# A Nanobody Against a Pcc1-like Subunit of KEOPS

A site made of a β-strand beside a helix poses a mixed chemical problem. A partner must accommodate polar backbone groups, nonpolar side chains and charges, and repay the cost of stripping water from whichever polar groups it buries. The target here, the Pcc1-like subunit of the KEOPS complex from Methanosarcinaceae, presents such a site.

Target sequence: MKLSAEFTFETETAEKIYQAVLPELNENFSERSKIGLTLKGADRLVLTVKAEDAVSLRSALNTWFRLIQIAQEVLEVTAKA

Starting nanobody (VHH): EVQLVESGGGLVQPGRSLTLSCAASGFDFSKYPLGWYRQAPGKQRELVAAILSNVRIYADSVKGRFTISRDNAKNSIYLQMNSLRPEDTALYYCALDRRGDILSERDEDIYWGQGTQVTVSS

Modelled complex:
């Protein structure tokens, strides 16, 4: 069963996170899922995942949540420097 | 005890909208995945939409037309159904995933409400 997921990450650094993770779309590793990133305004990053099944959906979500979280943590560290 | 009470079904013309509601009780509402399944006559029950935390999941057949939402203060989930089609005709069930993590592949892991009928017909 084909599934789609949508997650909105709201942060004032959304544009910087978007630019940091955007290259990872070229490194999309599965034909069983498709990833989309959309920046809405300056503060909303929308992750979309289309997957062939629930297993692929979970895998893609876990991967992309981790990538976005890492980007945010890096930006917070560099902003304090 | 777990209770899931659906409402909002009805007969509507194609292209119109309906909002389904599910009032939930008997469990920690914010902790578990909740969603909507539907079953048309002669068909298997299928996932329509699910929500866990801030993640919203949709079957491809309804993506872009249906929106799931959750109100933790009212212990309720909703399904906004826009641009309804005759193939959306089904009995719609509110569902709780007992696993407490992500979509279950097994019906035994899911608590079901009584269902609310949606009929899309001229």
């Amino acid at each position: 069963m084909k599934l789609s997921a949508e997650f909105t990450f709201e942060t004032e650094t959304a544009e910087k996170i978007y630019q940091a993770v955007l290259p990872e779309l070229n490194e999309n590793f599965s034909e069983r899922s498709k990833i989309g990133l959309t920046l809405k305004g300056a503060d909303r990053l929308v992750l979309t995942v289309k997957a062939e099944d629930a297993v692929s959906l979970r895998s893609a979500l876990n991967t992309w949540f981790r990538l976005i979280q890492i980007a945010q943590e890096v930006l917070e560290v560099t902003a304090k420097a | 005890e777990v209770q899931l009470v659906e409402s909002g079904g009805g007969l509507v013309q194609p292209g119109r909208s309906l909002t389904l509601s599910c009032a939930a009780s008997g469990f920690d509402f914010s902790k578990y995945p909740l969603g909507w399944y539907r079953q048309a006559p002669g068909k298997q029950r299928e996932l329509v939409a699910a929500i866990l935390s801030n993640v919203r999941i949709y079957a491809d057949s309804v993506k872009g037309r249906f929106t799931i939402s959750r109100d933790n203060a009212k212990n309720s989930i909703y399904l906004q159904m826009n641009s309804l089609r005759p193939e959306d005709t089904a009995l719609y069930y509110c569902a709780l995933d007992r696993r407490g993590d992500i979509l279950s592949e097994r019906d035994e892991d899911i608590y079901w409400g009584q269902g609310t009928q949606v009929t899309v017909s001229s």

Every structure and outcome below comes from computational prediction, and none from experiment. Residues are numbered sequentially along each chain, not by an antibody scheme. All substitutions are in the nanobody, and each mutant is compared with its parent, the best design up to that point.

## Leucine 52 to glycine

Leu52, in CDR2, makes no lasting contact with the target. The predicted effect of replacing it with glycine is to improve binding.

Gly52 makes no contact either. Elsewhere, binder Ala59 now meets target Met1, while binder Val55 leaves target Phe65. Removing the side chain may let CDR2 settle differently, though the contacts do not establish this. The mutant becomes the parent.

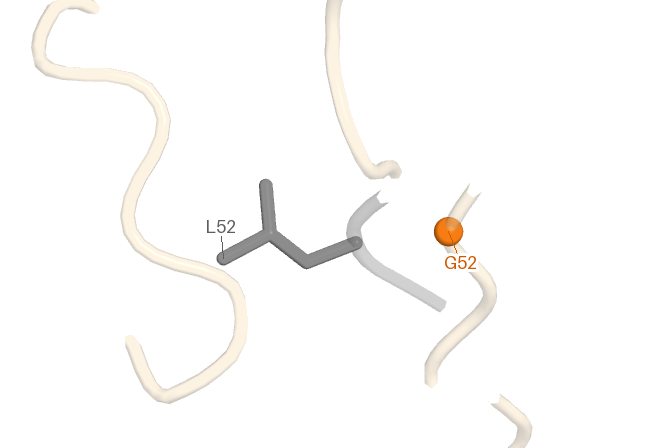
Leucine 52 to glycine, with no target residue near enough to draw; close-ups show the old side chain in gray, the new in orange and target residues in blue. Each close-up shows one of several predicted models, with close polar atoms joined by dashes; only those that persist from model to model count as bonds in the text.

## Glutamate 105 to aspartate

Glu105, in CDR3, forms a salt bridge with target Arg58. With aspartate, the modelled interaction keeps the strength of the parent's.

The shorter acid loses the bridge, and binder Ala59 loses target Met1. The ion pair probably contributes little, as is common where water competes for the charges. Glutamate stays.

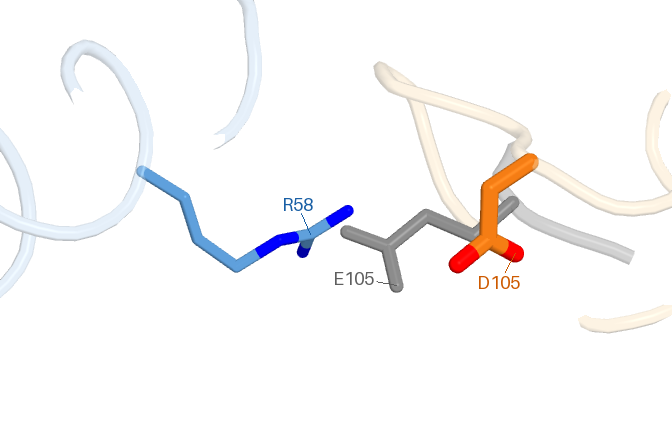
Glutamate 105 to aspartate, with target Arg58.

## Leucine 103 to glutamine

Leu103, in CDR3, rests against Leu57 and Arg58 of the target helix. The prediction for glutamine is a severe impairment.

The mutant cannot be placed reliably on the target, so its contacts are unknown. A polar amide is presumably a poor replacement for hydrocarbon against this surface. Leucine stays.

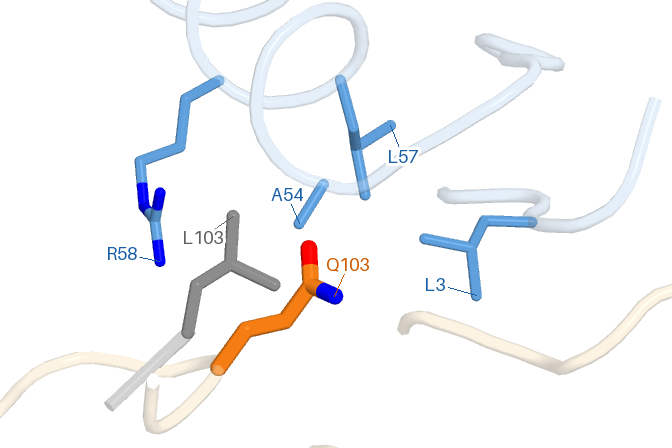
Leucine 103 to glutamine, with target Leu3, Ala54, Leu57 and Arg58.

## Arginine 56 to methionine

Arg56, in CDR2, is hydrogen-bonded to target Glu6, backbone to backbone. The methionine mutant looks, in the model, like neither a better nor a worse binder than the parent.

Met56 keeps the same bond. Because this pairing uses the main chain, the positive charge appears dispensable. The parent is retained.

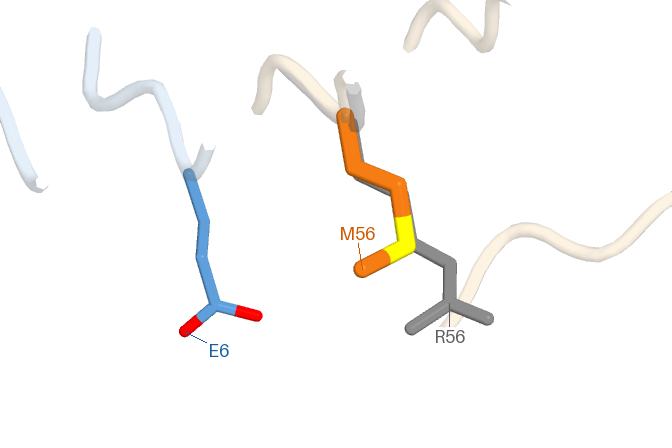
Arginine 56 to methionine, with target Glu6.

## Asparagine 54 to arginine

In the parent, Asn54 of CDR2 lies against target Phe7 and shares a backbone hydrogen bond with target Thr8. Arginine does essentially nothing to predicted binding.

Both interactions survive, although binder Ala59 parts from target Met1. The flexible side chain can probably direct its charge toward solvent. Asparagine stays.

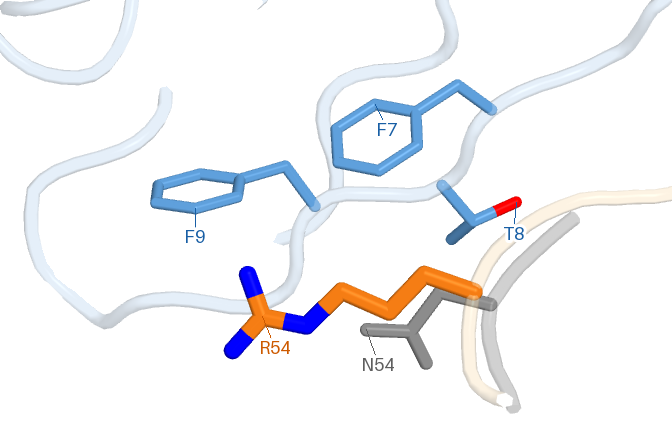
Asparagine 54 to arginine, with target Phe7, Thr8 and Phe9.

## Aspartate 101 to glycine

Asp101, in CDR3, forms a salt bridge with target Arg58. With glycine, the computed interaction loses strength against the parent's.

Gly101 has no steady partner, and binder Ala59 no longer touches target Met1. The missing bridge need not be the cause, since glycine also frees the backbone and may make CDR3 harder to hold in shape. The substitution is dropped.

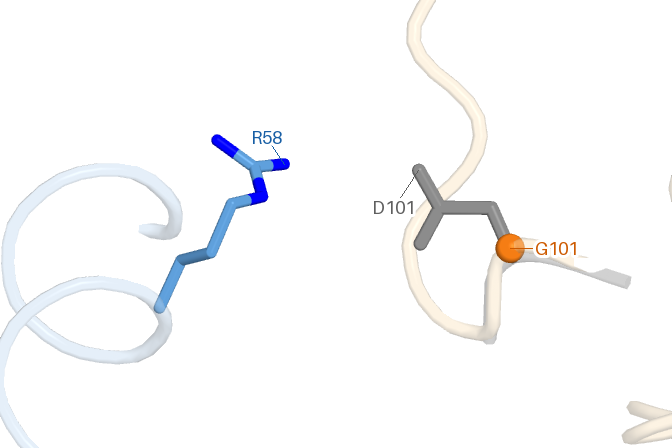
Aspartate 101 to glycine, with target Arg58.

## Asparagine 54 to serine

Serine shortens the side chain of Asn54, which touches target Phe7 and pairs with the backbone of target Thr8. The prediction is a probable wash.

Ser54 preserves both interactions, while the contact between binder Ala59 and target Met1 lapses. The asparagine amide thus seems unnecessary. The parent is unchanged.

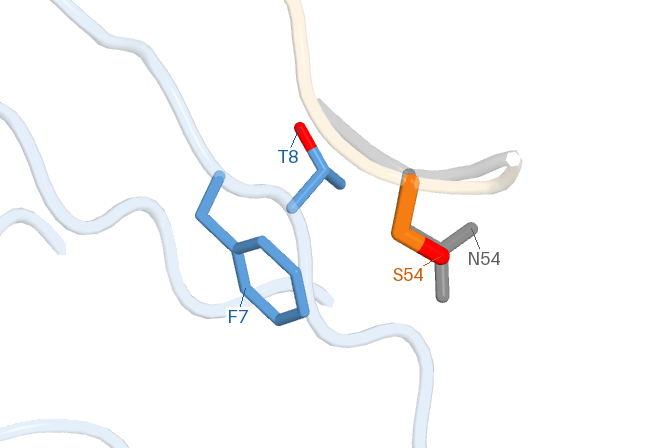
Asparagine 54 to serine, with target Phe7 and Thr8.

## Aspartate 101 to lysine

Lysine reverses the charge of Asp101, a salt-bridge partner of target Arg58. As modelled, this mutant binds neither better nor worse than the parent.

Lys101 makes no persistent contact, and binder Leu103 gains one with target Ala54. That gain may offer some compensation, but the bridge appears expendable, which points to flexibility as the likelier problem with glycine. Aspartate stays.

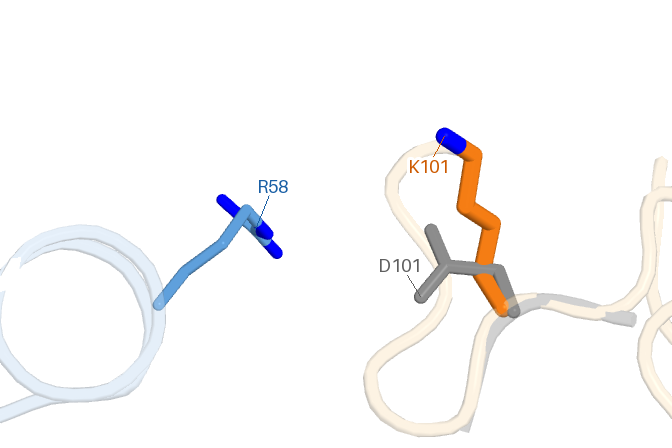
Aspartate 101 to lysine, with target Arg58.

## Glutamate 105 to arginine

Arginine puts a positive charge in place of Glu105, which also pairs with target Arg58. The computed effect on binding is essentially nil.

Arg105 lies against target Arg58 despite their like charges, and binder Asp101 loses its bridge. Binder Asn54 gains a hydrogen bond to the backbone of target Thr8. The new contacts may offset the repulsion, or charge may matter little here. The parent stands.

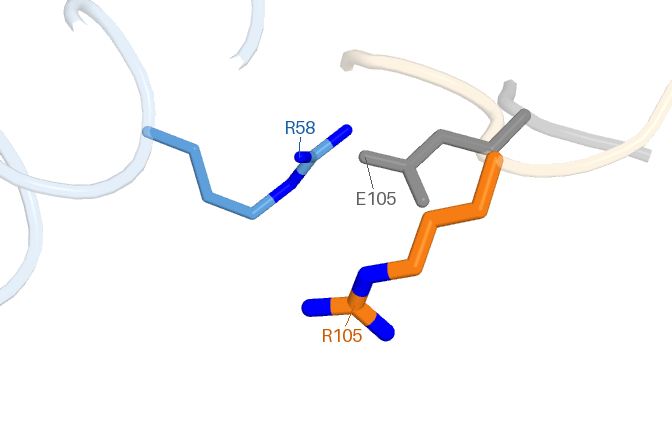
Glutamate 105 to arginine, with target Arg58.

## Isoleucine 57 to phenylalanine

Binder Ile57, in CDR2, touches both Ala5 of the target strand and Leu57 of the target helix. With phenylalanine, the predicted interaction loses much of the parent's strength.

No dependable bound arrangement emerges. Both residues are hydrophobic, so shape is the likely difficulty: a rigid ring may not fit between strand and helix. Isoleucine stays.

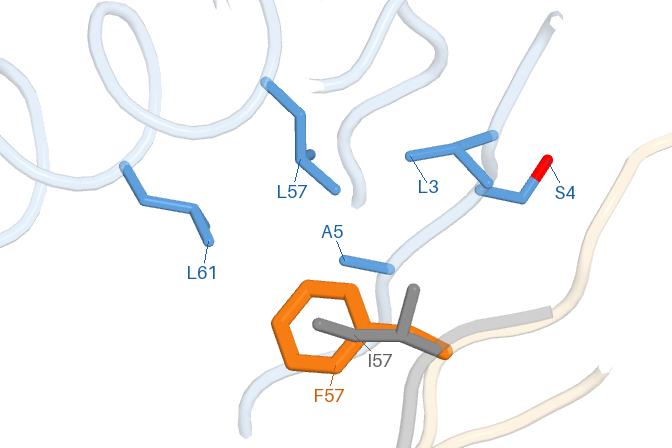
Isoleucine 57 to phenylalanine, laid onto the parent's pose, with target Leu3, Ser4, Ala5, Leu57 and Leu61.

## Asparagine 54 to tyrosine

Tyrosine brings an aromatic ring to the place where Asn54 meets target Phe7 and Thr8. The model indicates a probable impairment.

Tyr54 keeps the contact and the backbone bond, but binder Val55 loses target Phe7 and binder Ala59 loses target Met1. The latter loss also occurs with the tolerated arginine and serine, so displacement of Val55 by the ring is the more plausible cause. Tyrosine is not kept.

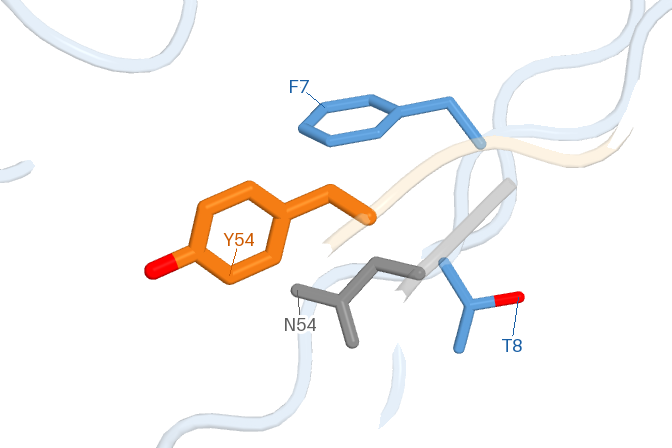
Asparagine 54 to tyrosine, with target Phe7 and Thr8.

## Valine 55 to lysine

Val55, in CDR2, sits against target Phe7. The lysine mutant looks, by prediction, like a far worse binder than the parent.

Its position on the target is too uncertain to assign contacts. A long, charged side chain probably suits this nonpolar spot poorly, and valine's preference for strand geometry is lost as well. Valine stays.

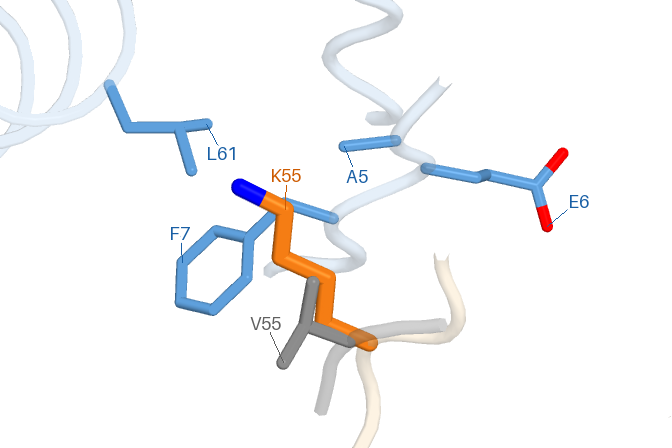
Valine 55 to lysine, laid onto the parent's pose, with target Ala5, Glu6, Phe7 and Leu61.

## Tyrosine 58 to tryptophan

Binder Tyr58, in CDR2, engages target Ser4 through a hydrogen bond between their backbones. Tryptophan is predicted to improve binding over the parent.

Trp58 keeps that bond and also lies across target Ser4, Ala5 and Glu6. Binder Asn54 gains a hydrogen bond to the backbone of target Thr8, binder Glu105 presses against target Arg58, and binder Lys63 approaches the like charge of target Lys50. The broader indole probably helps by covering more of the strand. This mutant, which also carries Gly52, becomes the parent.

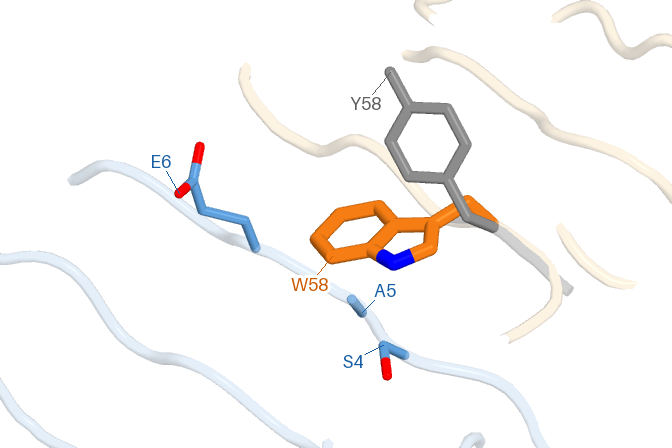
Tyrosine 58 to tryptophan, with target Ser4, Ala5 and Glu6.

## Arginine 56 to isoleucine

In the new parent, Arg56 still pairs with the backbone of target Glu6. With isoleucine, the interaction is expected to keep its strength.

The hydrogen bond persists, as it does with methionine. Charged, unbranched nonpolar and β-branched residues all serve, suggesting that the main chain does the work. Arginine stays.

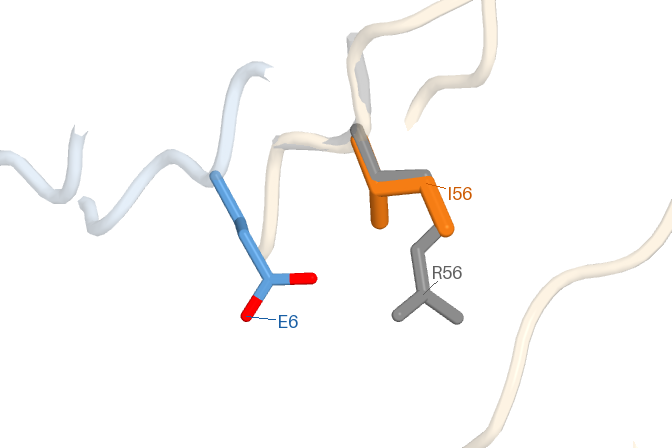
Arginine 56 to isoleucine, with target Glu6.

## Leucine 103 to glutamine, alongside Trp58

Leu103 now touches target Leu57 and Arg58 and also hydrogen-bonds to that arginine through its own backbone. In this setting, the prediction for glutamine is a probable impairment.

This time a bound arrangement is defined. Gln103 keeps those contacts and adds a hydrogen bond to the backbone of target Ala54. The added bond apparently fails to repay the cost of dehydrating the amide. Leucine is retained.

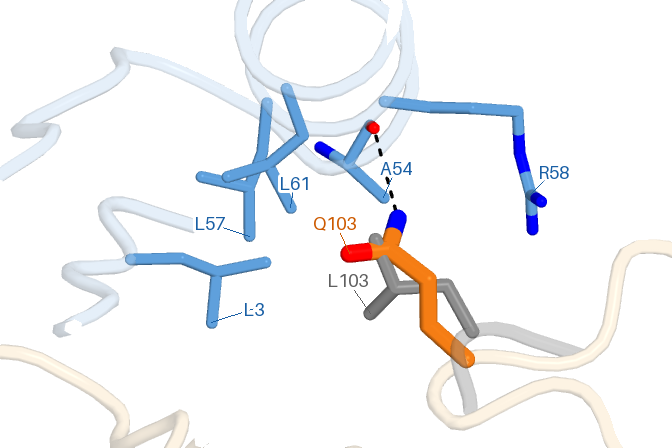
Leucine 103 to glutamine, with target Leu3, Ala54, Leu57, Arg58 and Leu61.

## Isoleucine 57 to tryptophan

Tryptophan greatly enlarges binder Ile57, the residue touching target Ala5 and Leu57. In the model, the mutant looks like a far worse binder than the parent.

As with phenylalanine, no trustworthy complex is obtained. Together the results suggest a space that admits a compact aliphatic group but excludes aromatic rings. The parent is kept.

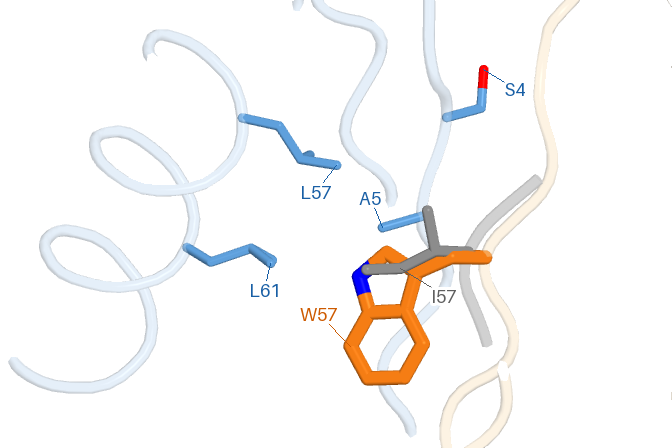
Isoleucine 57 to tryptophan, laid onto the parent's pose, with target Ser4, Ala5, Leu57 and Leu61.

## Leucine 103 to tryptophan

Tryptophan adds largely nonpolar bulk where Leu103 meets target Leu57 and Arg58. Its predicted effect is to reduce binding.

Trp103 retains the backbone hydrogen bond to target Arg58, but its side chain leaves both of leucine's partners and touches target Ala54 instead. Hydrophobicity without a matching shape seems insufficient. Leucine stays.

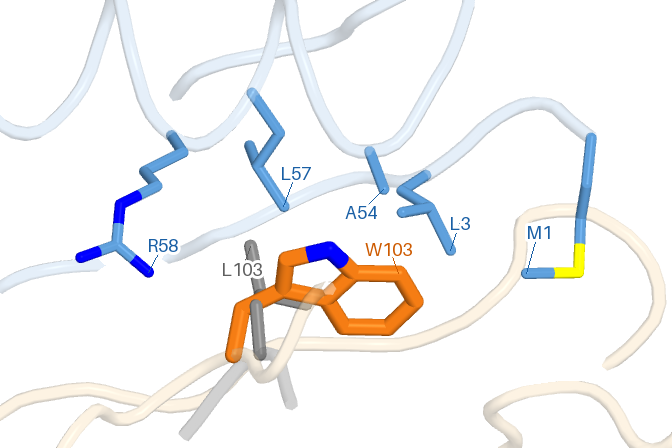
Leucine 103 to tryptophan, with target Met1, Leu3, Ala54, Leu57 and Arg58.

## What the target asks of a binder

The best design of the series combines leucine 52 to glycine with tyrosine 58 to tryptophan. It is predicted to bind far better than the starting nanobody, although confidence in its modelled interface is only moderate.

Final sequence: EVQLVESGGGLVQPGRSLTLSCAASGFDFSKYPLGWYRQAPGKQRELVAAIGSNVRIWADSVKGRFTISRDNAKNSIYLQMNSLRPEDTALYYCALDRRGDILSERDEDIYWGQGTQVTVSS

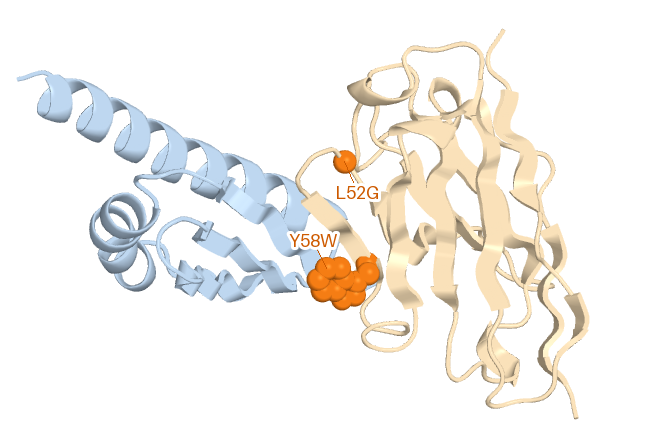
The final complex, with the target in pale blue, the binder in pale orange and the changed positions, Gly52 and Trp58, as orange spheres.

The predictions favor a binder that pairs its backbone with the target's: binder residues 54, 56, 58 and 60 bond to target Thr8, Glu6, Ser4 and Lys2, respectively. Along this stretch of the binder, position 58 benefits from tryptophan, position 56 accepts varied side chains, and position 54 accepts asparagine, serine or arginine. Glycine is preferred to leucine at 52, apparently for an indirect reason.

They also favor aliphatic side chains of fitting size: binder Val55 against target Phe7, binder Ile57 between target Ala5 and Leu57, and binder Leu103 against the target helix. Salt bridges from binder positions 101 and 105 to target Arg58 appear optional. The binder substitutions to avoid, as modelled, are lysine at 55 and aromatic rings at 57 above all, together with glutamine or tryptophan at 103, tyrosine at 54 and glycine at 101.